# Questions at the Interface of a Glutaredoxin Domain and a Designed Minibinder

The target is a glutaredoxin domain-containing protein from leotiomyceta.

Target sequence: MFILRRLFQTAALPEAMAAAKTKAQQIIDENGVAVFSKSYCPYCNATKRLLDSVGAKYYVLELDQVSDGSEIQSALEEMTGQRTVPNVFINRKHIGGNSDVQARKDDLKDLLAEAGAI

Starting binder design: SRRDEEIERELYRKMDRFDGDLRELFRYFERFVKERARRNGDPLSAKEKEEYFEKAPDYVDERRRRRQ

Backbone model:
Amino acid sequence: MFILRRLFQTAALPEAMAAAKTKAQQIIDENGVAVFSKSYCPYCNATKRLLDSVGAKYYVLELDQVSDGSEIQSALEEMTGQRTVPNVFINRKHIGGNSDVQARKDDLKDLLAEAGAI
Amino acid sequence: SRRDEEIERELYRKMDRFDGDLRELFRYFERFVKERARRNGDPLSAKEKEEYFEKAPDYVDERRRRRQ
Repeated sequence: MFILRRLFQTAALPEAMAAAKTKAQQIIDENGVAVFSKSYCPYCNATKRLLDSVGAKYYVLELDQVSDGSEIQSALEEMTGQRTVPNVFINRKHIGGNSDVQARKDDLKDLLAEAGAI
Repeated sequence: SRRDEEIERELYRKMDRFDGDLRELFRYFERFVKERARRNGDPLSAKEKEEYFEKAPDYVDERRRRRQ
């Protein structure tokens, strides 16, 4: 049995996904540290507190406060395999979530200096 | 996995009783985490807490849209 009808389905918003990927990549490329965040998330706040404690310069996009936040979150998942927030990039490299950033406490200043964020 | 399915069922059962705003959800989720660790002796890892917390607000929002 064939499912040829699926071949004629409208593709899921490829232009919206492409735009979200471009925006996410631009934020990653233009900032030494990029934190994709949700304003209510305590793990995002923990990451911000750690970065603040070492004097880091970082960019935050609050996905729950922008109209394209859901598309950006989906793009980040496609790009990295991680859907969760915080989603952290340092020197354009995917670091991960709060647990990943906290695990790197001992070399965090070196990573941030390499990224020009301190 | 069977463990992931069990945790998810327990989470959603806990979230069904949640009647606060989203900012209170973290405290309610922390209760779930603590109750599971004490009762089951099988605590969530730090990464698992992040993963399961991501599911909680979506579930609450969906339940509220479907509420009778």

All structures and binding outcomes described here are computed predictions; none has been measured.

## Binder helix 2 and the target's Tyr40

Q: The starting design is the first reference. What happens when its helices 1 and 2 take two mutations together, aspartate 4 to glutamate and leucine 22 to methionine?

A: The double mutant is a poorer predicted binder, and the reference stays. Residue 4 has no steady target contact before or after. Leu22 packs against the target's Tyr40, whereas Met22 holds no steady contact. Losing that nonpolar contact may contribute, though the pair alone cannot assign the blame.

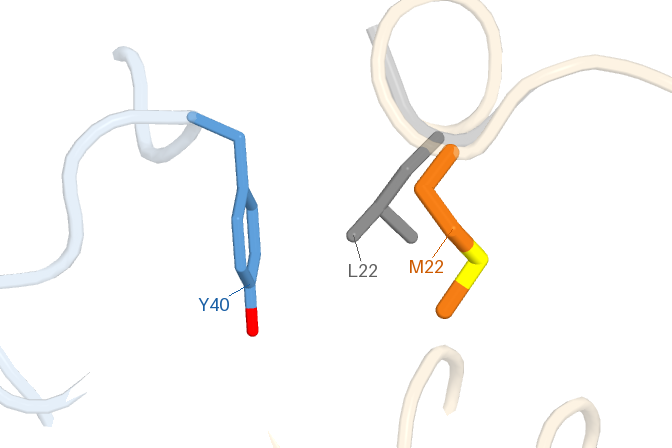
Close-up of leucine 22 to methionine near the target's Tyr40, with the old side chain in gray, the new one in orange and the target in blue. Throughout, dashed lines are the polar contacts of just the one model drawn; a bond that most other predictions lack is treated as absent in the text.

Q: What does leucine 22 to methionine do alone?

A: This mutant, too, is a poorer predicted binder than the unchanged reference. Leu22 rests on the target's Tyr40; with Met22, the model no longer places the binder reliably. Both side chains are nonpolar, so chemistry alone doesn't explain the drop.

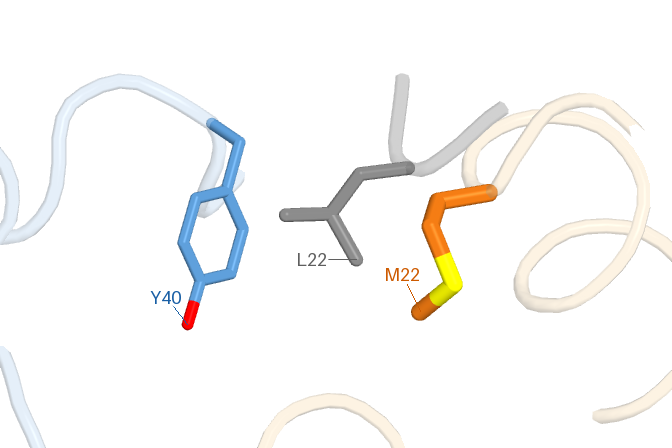
Close-up of leucine 22 to methionine, laid onto the earlier design's pose, with the target's Tyr40.

## Binder helix 3, from the center to its outer side

Q: Further along, on helix 3, how does the reference respond to lysine 49 to leucine combined with aspartate 61 to glutamate?

A: Far poorer predicted binding results, so the reference is kept. Lys49 only grazes the target's Tyr43, and Asp61 has no steady contact. The mutant has no dependable pose. The lost contacts are too minor to explain so large a fall, and the two mutations are not separated.

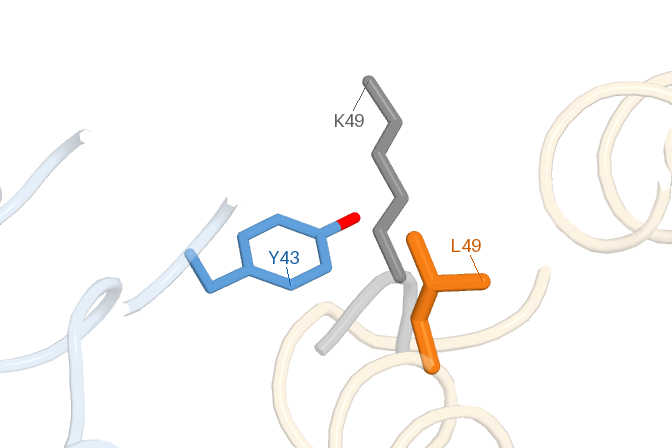
Close-up of lysine 49 to leucine, with the target's Tyr43.

Q: Leucine 22 to methionine returns, now with lysine 55 to leucine on helix 3. Where does that leave the design?

A: Roughly level with the reference, which is retained. Met22 keeps its packing on the target's Tyr40, while Leu55 gains packing on the target's Phe2 and Arg5, where Lys55 has no steady contact. The whole pose shifts, bringing binder residues Glu5 and Glu8 to the target's N-terminal end. Nonpolar Leu55 plausibly suits Phe2, but the new contacts bring no predicted gain overall.

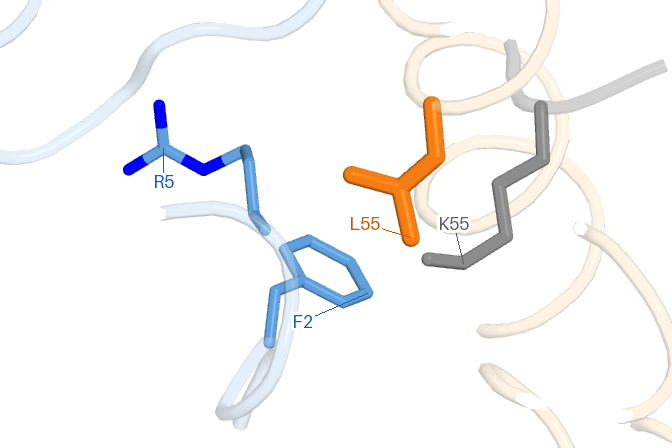
Close-up of lysine 55 to leucine, with the target's Phe2 and Arg5.

## The helix 3 contacts with Asn98, Ser99 and the neighboring loops

Q: Can two helix 3 glutamates be shortened and stripped of charge, with glutamate 50 to asparagine and glutamate 54 to serine?

A: The double mutant is a far poorer predicted binder; the reference remains. Glu50 packs on the target's Tyr43 and Asn98 and hydrogen-bonds to Ser99 and to the backbone of Asn98 and Ser99. Glu54 forms a salt bridge with the target's Lys38, hydrogen-bonds to Gln73 and packs on Thr84. No reliable pose survives. Loss of negative charge may matter, but the mutations share the result.

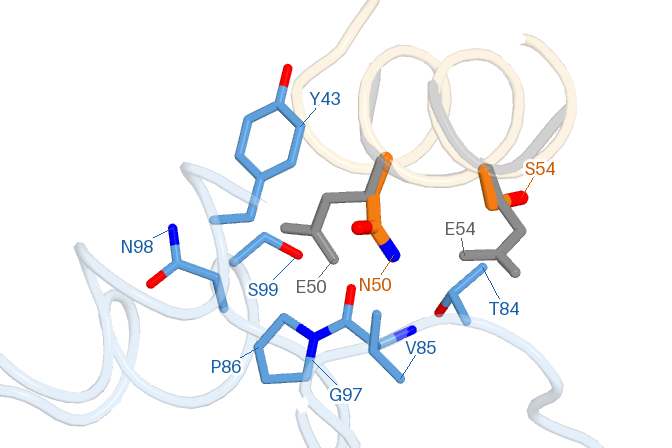
Close-up of glutamate 50 to asparagine and glutamate 54 to serine, laid onto the earlier design's pose, with the target's Tyr43, Thr84, Val85, Pro86, Gly97, Asn98 and Ser99.

Q: What if position 50 keeps its charge but shortens, glutamate 50 to aspartate, while phenylalanine 53 changes to histidine?

A: Again the mutant is far poorer in predicted binding, and the reference holds. Phe53 packs across the target's Tyr40, Cys41, Pro42 and Tyr43, beside the Glu50 contacts with Asn98 and Ser99. The new model has no trustworthy placement. A shorter acid and a more polar ring are both plausible faults, not separable here.

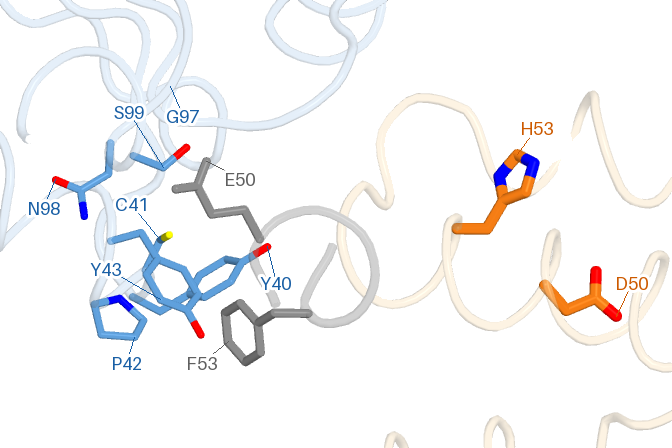
Close-up of glutamate 50 to aspartate and phenylalanine 53 to histidine, laid onto the earlier design's pose, with the target's Tyr40, Cys41, Pro42, Tyr43, Gly97, Asn98 and Ser99.

Q: And the two ends of this contact surface, with lysine 47 to asparagine and proline 57 to arginine?

A: This mutant is a much poorer predicted binder, leaving the reference in place. Lys47 makes a salt bridge with the target's Asp100, and Pro57 packs on the target's Tyr40. Asparagine is uncharged and cannot replace that salt bridge, a likely cost. The arginine's share is unknown, since the mutant lacks a dependable pose.

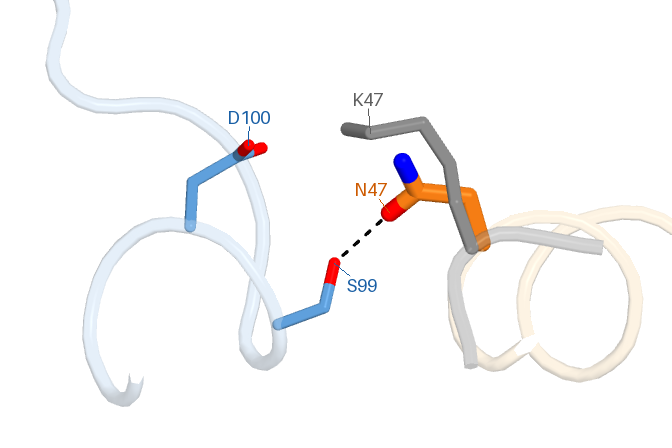
Close-up of lysine 47 to asparagine, with the target's Ser99 and Asp100.

Q: What follows from glutamate 54 to asparagine on its own?

A: The single mutant is a better predicted binder and becomes the reference. Asn54 gives up the salt bridge with the target's Lys38 and the hydrogen bond to Gln73. It keeps packing on Thr84 and gains a hydrogen bond to the backbone of the target's Val85; Glu50 also packs on Gly97. A small, polar, uncharged side chain appears to suit this loop.

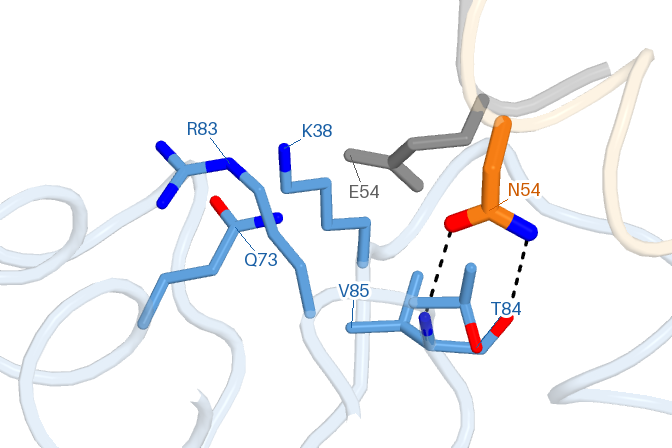
Close-up of glutamate 54 to asparagine, with the target's Lys38, Gln73, Arg83, Thr84 and Val85.

Q: With Asn54 in the reference, can phenylalanine 53 to valine preserve the nonpolar contact?

A: Only partly: the mutant is a poorer predicted binder, and the reference stands. Phe53 covers the target's Tyr40, Cys41, Pro42 and Tyr43, while Val53 packs on Tyr43 alone. Binder residue Phe26 picks up Tyr40 and Cys41, and Glu30 hydrogen-bonds to Tyr43, but Glu50 loses Gly97. Valine is probably too small to replace the aromatic ring.

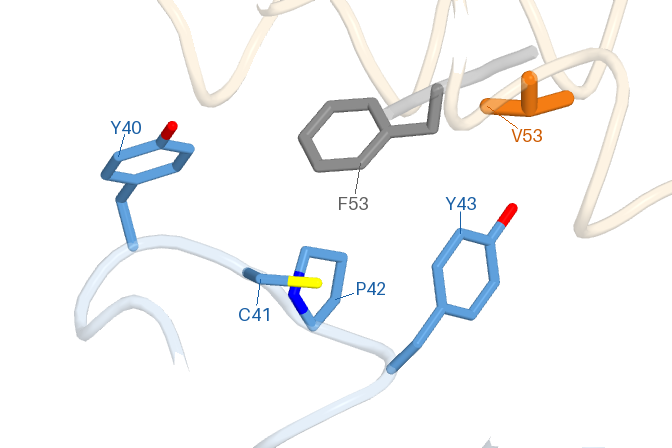
Close-up of phenylalanine 53 to valine, with the target's Tyr40, Cys41, Pro42 and Tyr43.

Q: What does a nonpolar side chain do at position 50, through glutamate 50 to isoleucine?

A: It makes a far poorer predicted binder, so the reference carries on. Glu50 packs on the target's Tyr43, Gly97 and Asn98 and hydrogen-bonds at Asn98 and Ser99. Isoleucine's side chain cannot form those hydrogen bonds, a likely reason that the model loses a reliable pose.

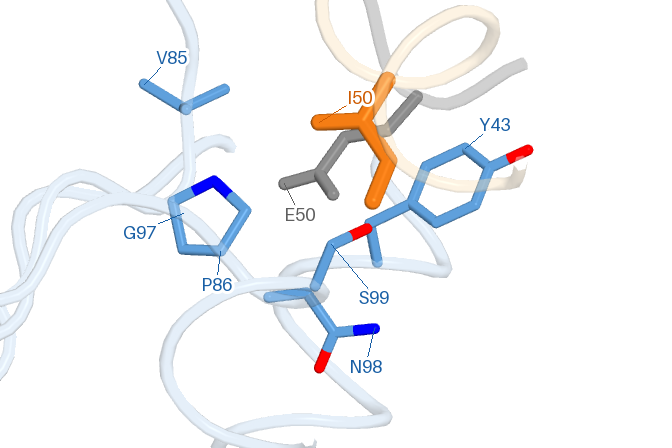
Close-up of glutamate 50 to isoleucine, laid onto the earlier design's pose, with the target's Tyr43, Val85, Pro86, Gly97, Asn98 and Ser99.

## Helix 1, then back to helix 3

Q: How much does aspartate 4 to glutamate matter by itself?

A: Hardly at all: the mutant and the reference are about equal as predicted binders, and the reference is unchanged. Neither acid at position 4 has a steady target contact, and both carry negative charge, which fits the flat result.

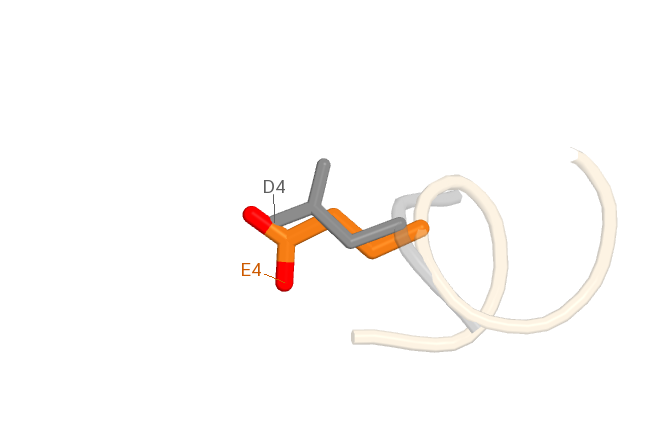
Close-up of aspartate 4 to glutamate, where no target residue is close enough to be drawn.

Q: Does position 50 accept the opposite charge, with glutamate 50 to lysine?

A: The mutant is a far poorer predicted binder, and the reference persists. The same Glu50 contacts, with the target's Tyr43, Gly97, Asn98 and Ser99, are at stake, and no dependable pose replaces them. Reversing the charge probably disrupts this polar site.

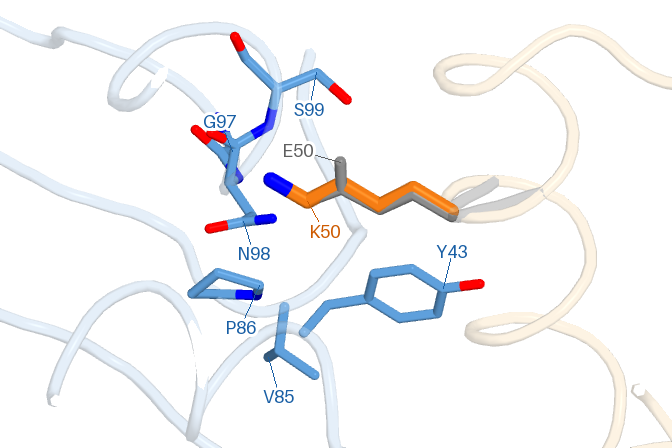
Close-up of glutamate 50 to lysine, laid onto the earlier design's pose, with the target's Tyr43, Val85, Pro86, Gly97, Asn98 and Ser99.

Q: What of glutamate 50 to histidine, joined by leucine 22 to methionine?

A: This pair, too, yields a far poorer predicted binder; the reference does not move. In the present reference Leu22 only brushes the target's Tyr40, whereas Glu50 is richly engaged with Asn98 and Ser99. Histidine lacks glutamate's negative charge, a plausible problem, although methionine changes at the same time and the pose is unreliable.

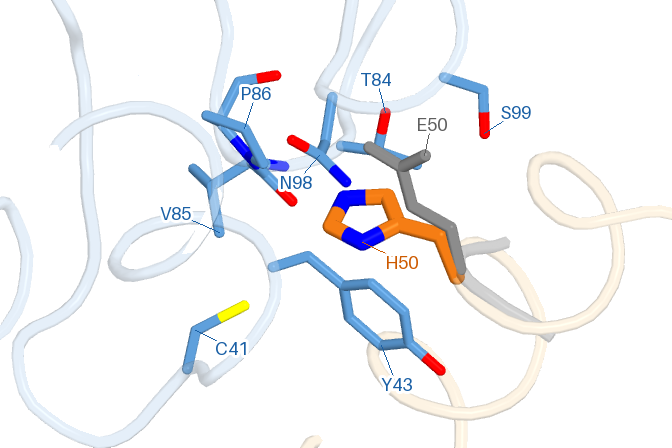
Close-up of glutamate 50 to histidine, laid onto the earlier design's pose, with the target's Cys41, Tyr43, Thr84, Val85, Pro86, Asn98 and Ser99.

## The target's Tyr40 and Lys38 between helices 2 and 3

Q: Would larger aromatic rings help here, with asparagine 54 to tryptophan and proline 57 to tyrosine?

A: Together they give a far poorer predicted binder, and the reference is kept. Trp54 packs on the target's Lys38, Cys41, Thr84 and Val85 and retains the Val85 backbone hydrogen bond. Tyr57, however, loses Pro57's packing on Tyr40, and Phe53 loses Cys41. The bulk may disturb neighboring contacts; more packing at position 54 does not rescue the pair.

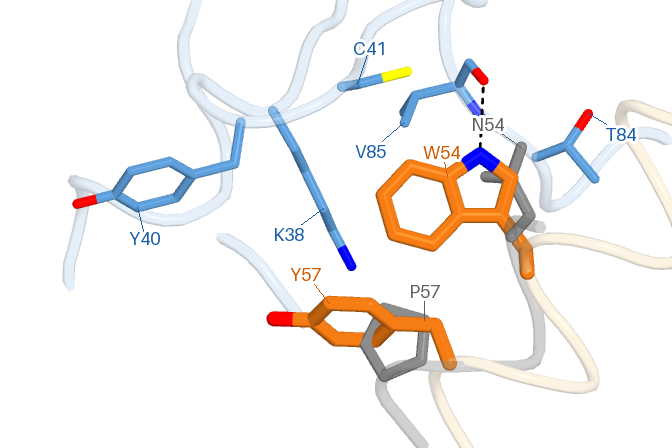
Close-up of asparagine 54 to tryptophan and proline 57 to tyrosine, with the target's Lys38, Tyr40, Cys41, Thr84 and Val85.

Q: What about smaller or more polar choices, phenylalanine 26 to histidine and proline 57 to alanine?

A: This double mutant is a far better predicted binder and becomes the reference. His26 keeps packing on the target's Pro42 but drops Tyr43; Ala57 still packs on Tyr40. Nearby, the binder's Asp58 gains salt bridges with the target's Lys38 and Arg83 and a hydrogen bond to Gln73, while Glu50 loses Gly97. Those opposite-charge pairs likely help, but credit cannot be divided between the two mutations.

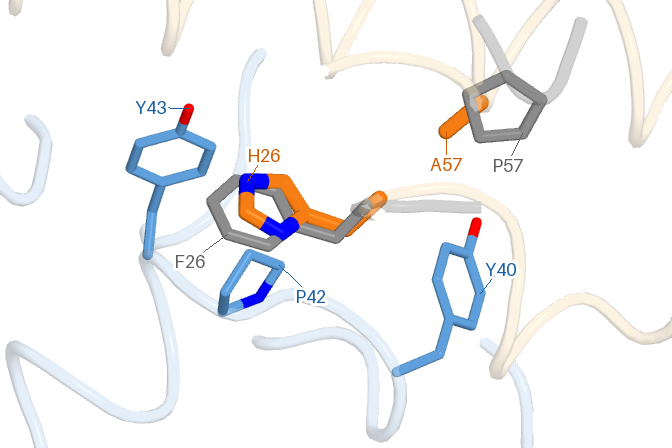
Close-up of phenylalanine 26 to histidine and proline 57 to alanine, with the target's Tyr40, Pro42 and Tyr43.

Q: Leucine 22 to methionine and aspartate 61 to glutamate now meet in one mutant. How does it fare?

A: It is a better predicted binder and takes over as the reference. Met22 keeps Leu22's packing on the target's Tyr40. Asp61 has no steady contact, but Glu61 packs on and forms a salt bridge with Lys38 and hydrogen-bonds to Tyr40. The longer acid may reach what aspartate does not, though the mutations are tested only together here.

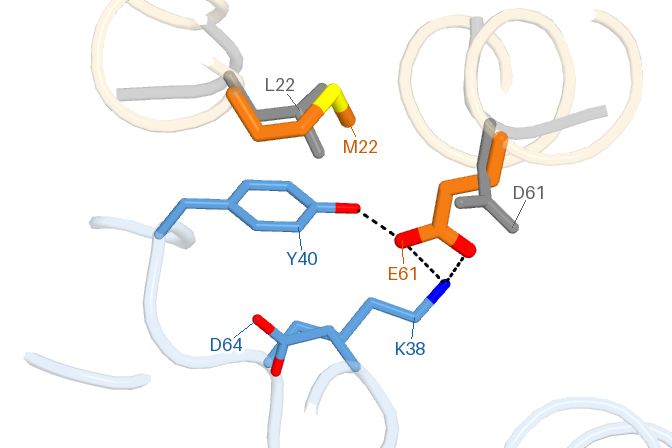
Close-up of aspartate 61 to glutamate and leucine 22 to methionine, with the target's Lys38, Tyr40 and Asp64.

Q: In this reference, what do glutamate 50 to isoleucine and glutamate 61 to arginine do?

A: They produce a far poorer predicted binder, and the reference stays. Ile50 keeps packing on the target's Tyr43 but loses the contacts with Asn98 and Ser99. Arg61 merely skims Tyr40 and Asp64, without Glu61's salt bridge to Lys38. Removing one acid and reversing another plausibly both hurt; their shares remain unknown.

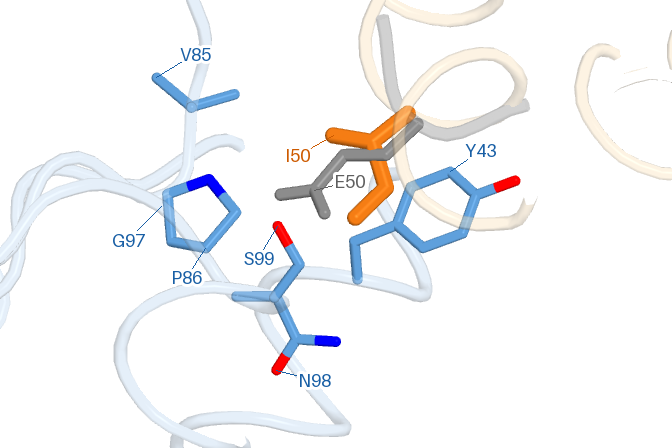
Close-up of glutamate 50 to isoleucine, with the target's Tyr43, Val85, Pro86, Gly97, Asn98 and Ser99.

## The final complex

The last reference is the best design overall, predicted to bind far better than the start. It carries Met22, His26, Asn54, Ala57 and Glu61.

Final binder design: SRRDEEIERELYRKMDRFDGDMRELHRYFERFVKERARRNGDPLSAKEKEEYFNKAADYVEERRRRRQ

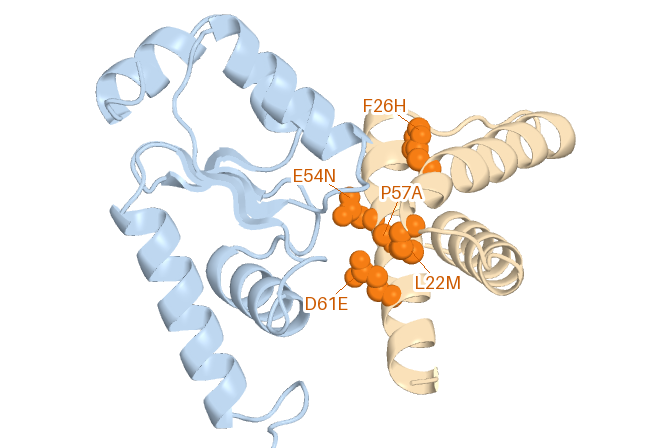
The whole final complex, with the target in pale blue, the binder in pale orange and the side chains that differ from the start as orange spheres.

## What this target wants from a binder

The predictions favor a binder helix 3 that carries most of the interface. At position 50 they favor glutamate, facing the target's Tyr43, Asn98 and Ser99: isoleucine and lysine each fail alone, and asparagine, aspartate and histidine fail in combinations. At position 53 they favor a large aromatic, phenylalanine, over the target's Tyr40 to Tyr43; valine is poorer alone, and histidine's part is unresolved.

Position 54 suits asparagine beside the target's Thr84 and Val85, better than glutamate; tryptophan is doubtful, having been tried only with a second change. At position 57, compact alanine or proline can pack on the target's Tyr40, while arginine and tyrosine appear only in failing pairs. Acids at positions 58 and 61 match the target's positive Lys38, and Asp58 also pairs with Arg83. Glutamate at 61 seems useful only in the right setting, since an earlier pair containing it fails. Lys47 opposite the target's Asp100 is sensibly kept, though its value is never isolated.

On helix 2, a nonpolar residue at position 22 touches the target's Tyr40, but methionine's effect depends on its surroundings. Histidine at position 26 is acceptable alongside Ala57, its own contribution unknown. What the predictions most clearly advise against is giving up Glu50 or shrinking Phe53.